The surface this nanobody covers is almost entirely helical. It belongs to a bacterial protein known as Coil containing protein, and it mixes acidic side chains with hydrophobic ones and a few positive charges.

Target sequence: MSEEVIKELEQRMAEIETLKSELWEQGQYDPMMEAEYWDCQIVIKQMKEGDQADVSDLEQKKHNGMIAAQQQIHKAAQEKK

Starting nanobody: EVQLVESGGGVVQPGRSLRLSCAASGFHFMIYTMHWVRQAPGKGLEWIGNIRLRGNTLYNPSLKSLVTISRDDSTNTLYLQMNSLRAEDTAIYYCARTEFSFSSPLQFDYWGKGTLVTVSS

The two are predicted to dock like this:
């Protein structure tokens, strides 16, 4: 039911947080991992508050986080030279 | 028990279109990334594309203009629309689910049995 889906999404977010802490400095934290993290948050909010929930701040965080991850990949690649 | 069952394969003429289905059960389909993969006779696996939670898709660049992946979360069904079929599209088509892990190579934890598409004049 919806509580089980929310728990599963929360576990996925926790796994991504762990991977981020391990991979960020190496430039290996994929922007799609960031997208998955925020999409989990969005789905959780919609399940708790309804399909009409305002998710615009979460969409912005997703966008910004994906850009930051891509920039870190580029930065890490340049520094390894 | 996770199950993935493909259907819709068969013999089609070149230039025609075909829609494949993948019926999913035993897991919360809506929140999983689902993939289509094919294997032509005597060849390795070729990834076609995927669809994530919230419906975002990503495609193999060489196939992007020929295929469309969609999902219906209300019926737990994944779809592959293929257009302008060619003989080289003859293959067994599989749907698959991704195990959540970004630290390893792409891993599909569950696969369907596949459905054969034969494109022949």
């Amino acid at each position: 039911m919806s509580e089980e889906v929310i728990k599963e999404l929360e576990q996925r977010m926790a796994e991504i947080e762990t991977l981020k802490s391990e991979l960020w400095e190496q430039g290996q934290y994929d922007p799609m991992m960031e997208a998955e993290y925020w999409d989990c948050q969005i789905v959780i909010k919609q399940m708790k508050e309804g399909d009409q929930a305002d998710v615009s701040d979460l969409e912005q965080k997703k966008h910004n986080g994906m850009i930051a991850a891509q920039q870190q990949i580029h930065k890490a690649a340049q520094e390894k030279k | 028990e996770v199950q993935l069952v493909e259907s819709g394969g068969g013999v089609v003429q070149p230039g025609r279109s075909l829609r494949l289905s993948c019926a999913a059960s035993g897991f919360h389909f809506m929140i999983y990334t689902m993939h289509w993969v094919r294997q032509a006779p005597g060849k390795g696996l070729e990834w076609i594309g995927n669809i994530r939670l919230r419906g975002n898709t990503l495609y193999n660049p060489s196939l992007k203009s020929l295929v469309t992946i969609s999902r219906d979360d209300s019926t737990n069904t994944l779809y592959l629309q293929m257009n302008s079929l060619r003989a080289e599209d003859t293959a067994i088509y599989y749907c698959a689910r991704t195990e959540f892990s970004f630290s390893s190579p792409l891993q599909f934890d569950y696969w369907g049995k596949g459905t054969l598409v034969t494109v022949s004049s």

Every structure and binding outcome here is a computed prediction, with no experimental measurement behind it. Residues are numbered sequentially along each chain, not by an antibody scheme. Each step makes one change to the current lead, the best binder so far.

Problem: How is binding affected by p.Arg54Trp, in CDR2?

Solution: Very negatively, the prediction says. Arg54 forms salt bridges with the target's Asp39 and Glu59 and lies against Ile42 and Val43. With tryptophan, no reliable binding position emerges. A large ring apparently cannot stand in for the charge pairing.

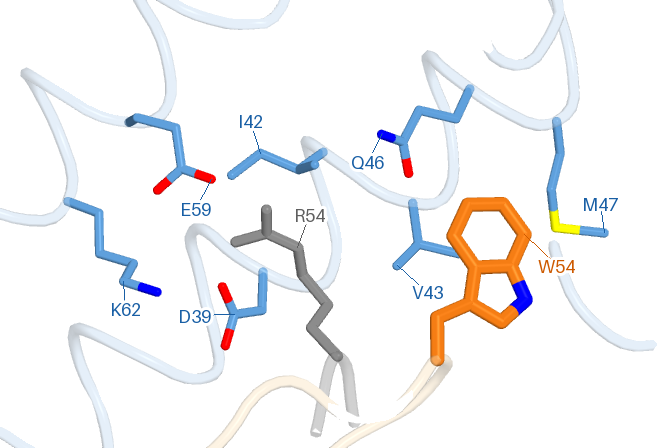
The p.Arg54Trp site, with the old side chain gray, the new one orange, and target residues including Asp39, Val43 and Glu59 blue. These views use one predicted model apiece and draw its polar contacts as dashes; some don't hold up in repeat predictions, and the text doesn't count them.

Problem: Would one expect p.Arg52Leu, also in CDR2, to bind less well than the current lead?

Solution: Yes, it is expected to bind much less well. Arg52 pairs with the target's Glu36 and Asp39 and rests on Met32. The leucine variant cannot be placed with confidence, plausibly because a short, neutral side chain offers those acids no partner.

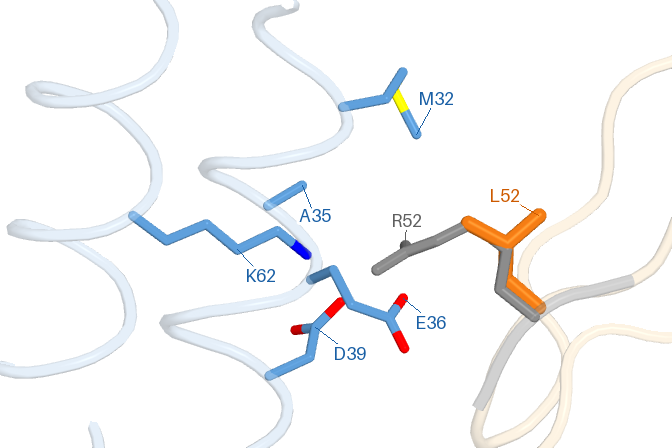
The p.Arg52Leu variant overlaid on the earlier pose, near target Met32, Glu36 and Asp39.

Problem: If the binder carried p.Met30Phe in CDR1, would predicted binding get stronger?

Solution: Yes, it is predicted to strengthen. Met30 only grazes the target's Val43, whereas Phe30 settles against Val5. The rigid ring may cover that hydrophobic spot in a way flexible methionine does not. This change is carried forward.

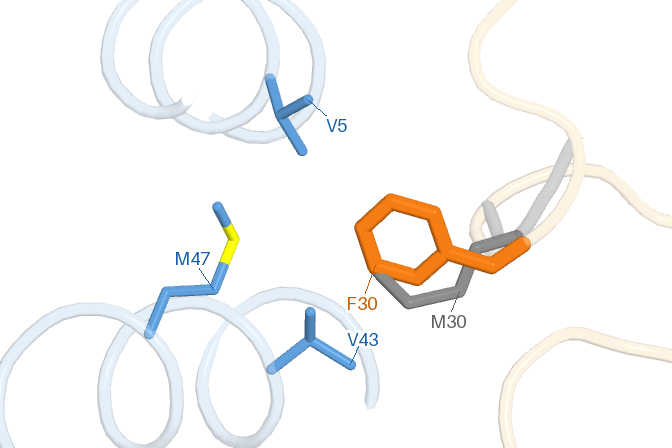
The p.Met30Phe site with target Val5, Val43 and Met47.

Problem: Does p.Arg52Met reduce the new lead's computed affinity?

Solution: Yes, predicted affinity falls sharply. Arg52 touches the target's Met32 and Ala35 while bridging Glu36 and Asp39, and the variant has no convincing pose. Methionine keeps much of arginine's flexible stalk, which suggests that the charged tip is what matters.

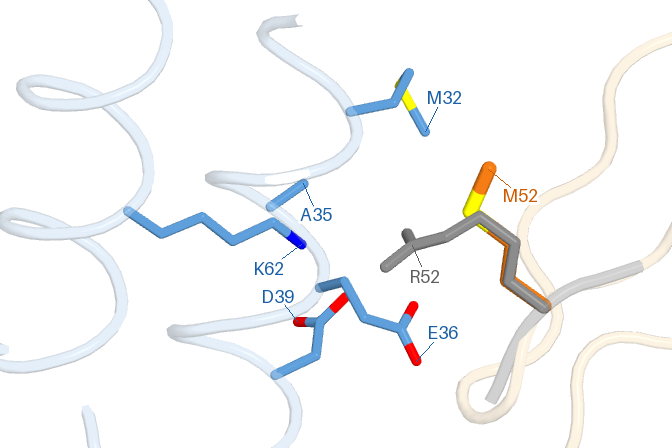
The p.Arg52Met variant overlaid on the earlier pose, near target Ala35, Glu36 and Asp39.

Problem: With Phe30 in place, is predicted binding increased, decreased or unchanged by p.Arg52Leu?

Solution: Greatly decreased, as modelled. The salt bridges to the target's Glu36 and Asp39 vanish, and leucine merely brushes those residues, Ala35 and Met66. The binder shifts, bringing its Trp47 onto target Ile73 and its Leu58 onto target Met66, but these hydrophobic contacts do not seem to compensate.

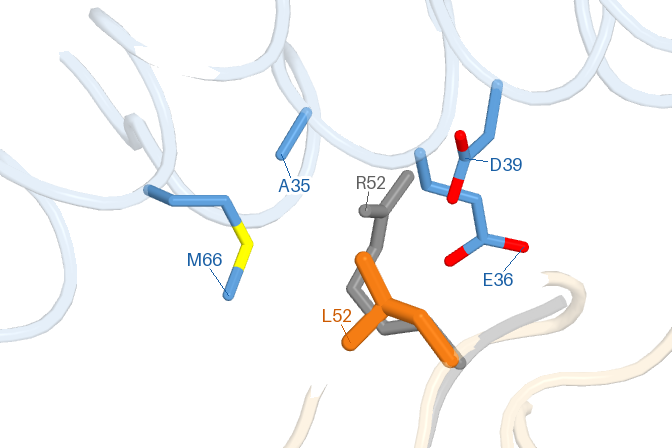
An overlay for p.Arg52Leu with target Ala35, Glu36, Asp39 and Met66.

Problem: How does p.Leu53Phe, between the two CDR2 arginines, affect binding?

Solution: Predicted binding suffers badly. Leu53 leans on the target's Asp39, and phenylalanine adds Glu36, Cys40 and Val43. Touching more need not mean fitting better: a rigid ring may crowd the acids that the neighboring arginines pair with.

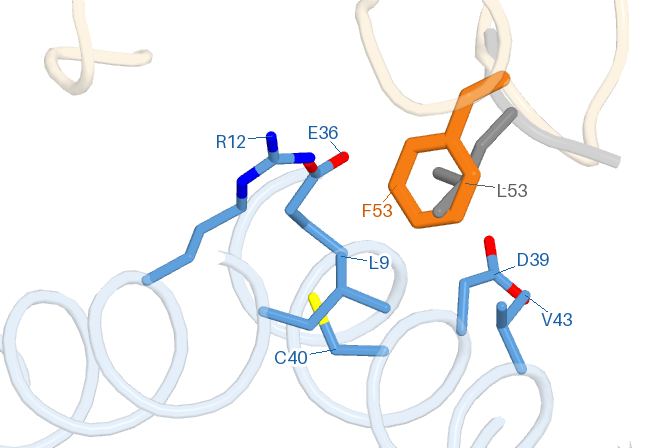
The p.Leu53Phe site with target Glu36, Asp39, Cys40 and Val43.

Problem: Would the p.Arg54Tyr variant be expected to bind less well than the current lead?

Solution: Yes, predicted binding is far weaker. Arg54's salt bridges to the target's Asp39 and Glu59 are given up, and no dependable pose remains. Tyrosine can donate a hydrogen bond, but its neutral hydroxyl is probably a poor substitute for a positive charge between two acids.

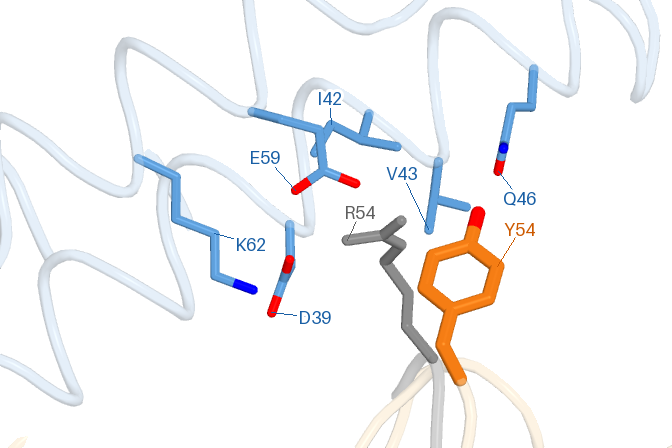
The p.Arg54Tyr variant overlaid on the earlier pose, near target Asp39, Ile42 and Glu59.

Problem: If CDR3 carried p.Phe102Ile, would modelled binding get stronger?

Solution: No, it is predicted to stay about the same. Phe102 rests on the target's Met33, while isoleucine makes no lasting contact. The binder's Phe100 picks up Met33, which may offset the loss. The current lead keeps Phe102.

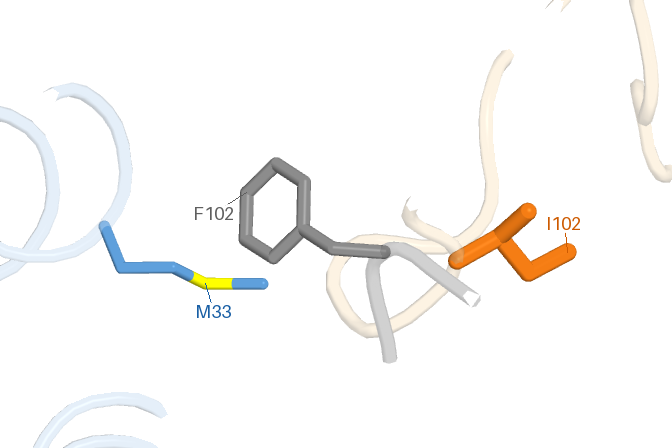
The p.Phe102Ile site with target Met33.

Problem: Does p.Phe100Pro, also in CDR3, reduce predicted affinity?

Solution: No, computed affinity seems steady. Phe100 spans the target's Arg12, Glu15, Ile16 and Glu36, and proline retains only Arg12. The ring's wider reach appears to add little, but with no clear gain the change is not kept.

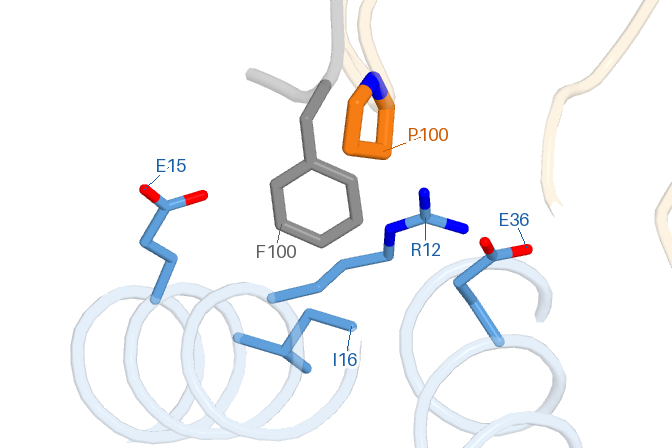
The p.Phe100Pro site with target Arg12, Glu15, Ile16 and Glu36.

Problem: Does p.Asn56Ser, in CDR2, leave modelled binding increased, decreased or unchanged?

Solution: Increased, in the prediction. Asn56 just skims the target's Lys62, and the smaller serine has no consistent partner, so the contacts do not explain the improvement. Ser56 joins Phe30 in the current lead.

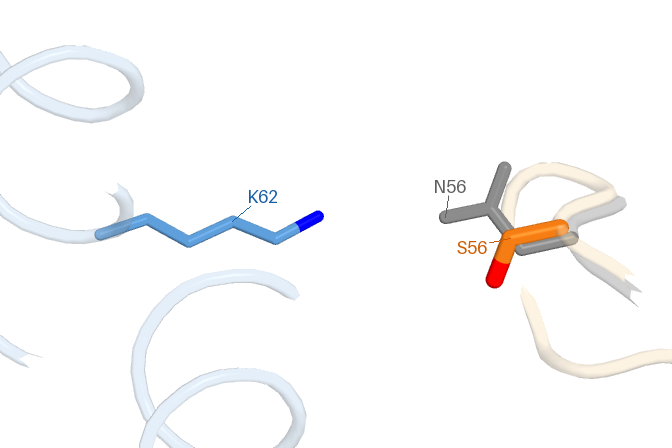
The p.Asn56Ser site with target Lys62.

Problem: How is binding affected by p.Arg52Met now that the binder has Ser56?

Solution: Very negatively, as computed. Methionine lies against the target's Ala35, Glu36 and Met66 but cannot form arginine's salt bridges to Glu36 and Asp39. The binder moves: its His28 and Thr33 gain hydrogen bonds to target Glu8 and Glu36 respectively, its Tyr32 meets target Arg12, and its Phe102 leaves target Ile16. The new contacts apparently fall well short of replacing the charge pairs.

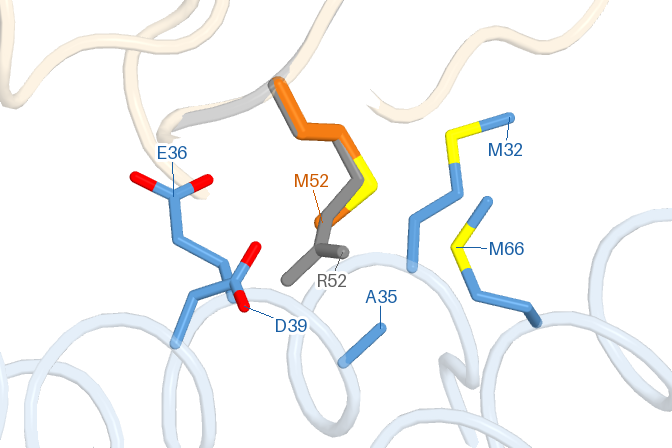
An overlay for p.Arg52Met with target Ala35, Glu36, Asp39 and Met66.

Problem: Would one expect p.Leu58Phe, in CDR2, to bind less well than the current lead?

Solution: No, comparable binding is expected. Leu58 has no stable contact, while phenylalanine reaches the target's Met32. Aromatic rings often pair well with methionine, but this contact may be too peripheral to matter. Leu58 stays.

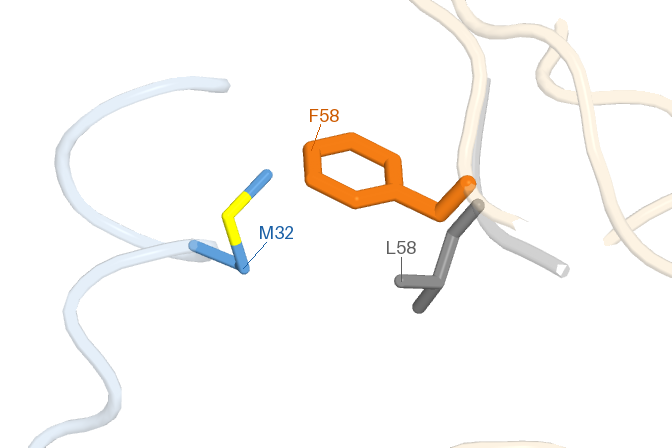
The p.Leu58Phe site with target Met32.

Problem: If the binder carried p.Leu53Met, would it be predicted to hold the target more tightly?

Solution: No, modelled binding stays about level. Methionine keeps leucine's contact with the target's Asp39 and adds Leu9, Glu36 and Cys40. Elsewhere, binder Arg52 gains target Ala35 and binder Phe102 loses target Ile16. A flexible chain probably adapts where phenylalanine's ring cannot, though the lead retains Leu53.

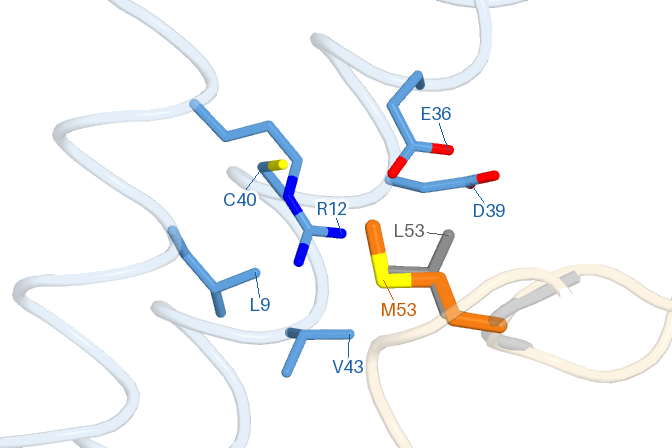
The p.Leu53Met site with target Leu9, Glu36, Asp39 and Cys40.

Problem: Does p.Arg54Gly lower computed affinity?

Solution: Yes, predicted affinity drops steeply. Glycine has no side chain to pair with the target's Asp39 and Glu59 or to cover Ile42 and Val43, and the binder's placement becomes uncertain. Since tiny and bulky replacements both fare poorly, losing arginine's interactions is the likely common cause.

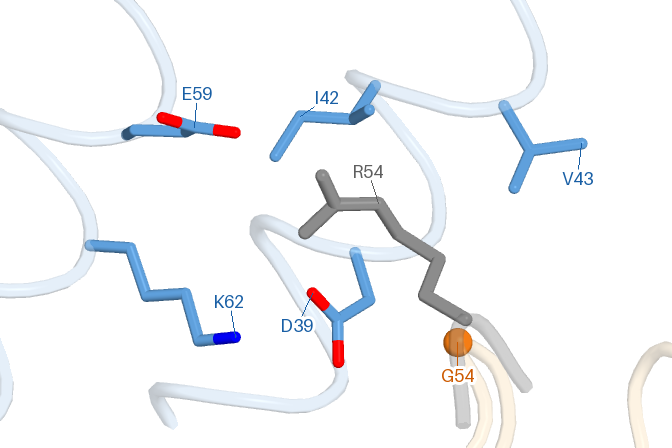
The p.Arg54Gly variant overlaid on the earlier pose, near target Asp39, Val43 and Glu59.

Problem: Is modelled binding increased, decreased or unchanged with p.Phe102Ser?

Solution: Essentially unchanged, by prediction. In the current lead, Phe102 touches the target's Arg12, Ile16, Leu19 and Met33, and small, polar serine holds on to none of them. As with isoleucine, the ring seems dispensable, although the contacts do not show why. The change is not kept.

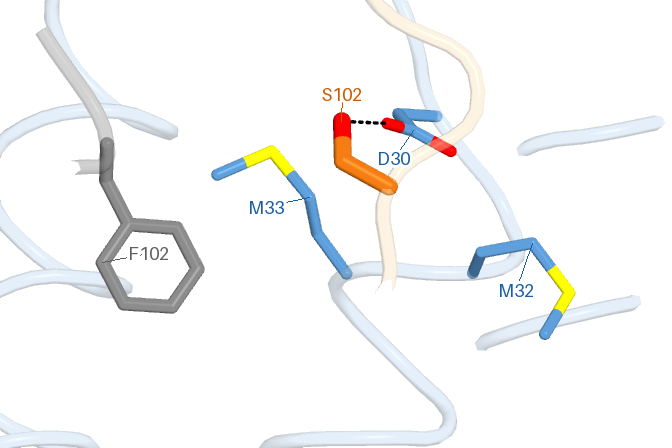
An overlay for p.Phe102Ser with target Asp30, Met32 and Met33.

Problem: How is binding affected by p.Tyr32His, in CDR1?

Solution: Hardly at all, as modelled. Tyr32 rests against the target's Glu8 and hydrogen-bonds to it. Histidine preserves that bond, which may be enough here, and binder Phe100 gains contact with target Ile16. The lead keeps Tyr32.

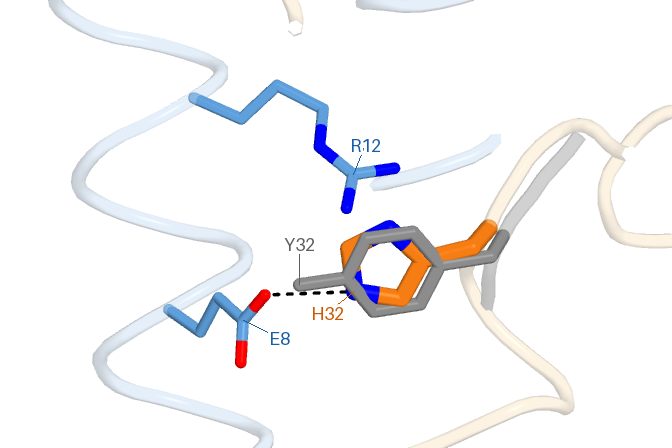
The p.Tyr32His site with target Glu8 and Arg12.

Problem: Would the p.Leu53Tyr variant be expected to bind less well than the current lead?

Solution: Yes, predicted binding is much weaker. Leucine sits against the target's Asp39, whereas the tyrosine variant finds no trustworthy pose. Together with phenylalanine and methionine, this suggests room for a pliable chain but not an aromatic ring.

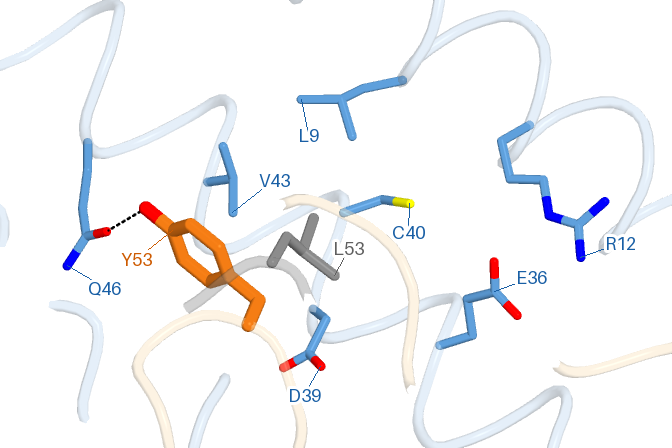
The p.Leu53Tyr site with target Glu36, Asp39, Cys40 and Val43.

The best design overall carries p.Met30Phe and p.Asn56Ser. It is predicted to bind far better than the starting nanobody, with moderate confidence in the modelled interface.

Final sequence: EVQLVESGGGVVQPGRSLRLSCAASGFHFFIYTMHWVRQAPGKGLEWIGNIRLRGSTLYNPSLKSLVTISRDDSTNTLYLQMNSLRAEDTAIYYCARTEFSFSSPLQFDYWGKGTLVTVSS

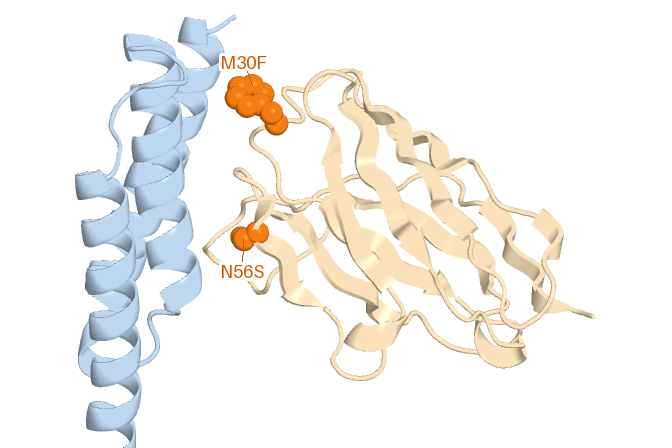
The final complex, with the target pale blue, the binder pale orange, and the side chains from p.Met30Phe and p.Asn56Ser as orange spheres.

So what does this target want from a binder? Above all, the predictions favor arginine at binder positions 52 and 54, facing the acidic patch of target Glu36, Asp39 and Glu59, even with the like-charged Lys62 nearby. Between them, position 53 suits a nonaromatic hydrophobic chain such as leucine or methionine.

In CDR1, they favor phenylalanine at position 30 against target Val5, while either tyrosine or histidine at 32 supplies a hydrogen bond to target Glu8. Serine is preferred to asparagine at binder position 56 for reasons that remain unclear, and positions 58, 100 and 102 tolerate the replacements tried. What the predictions warn against is trading either arginine for a neutral residue or placing an aromatic ring at position 53.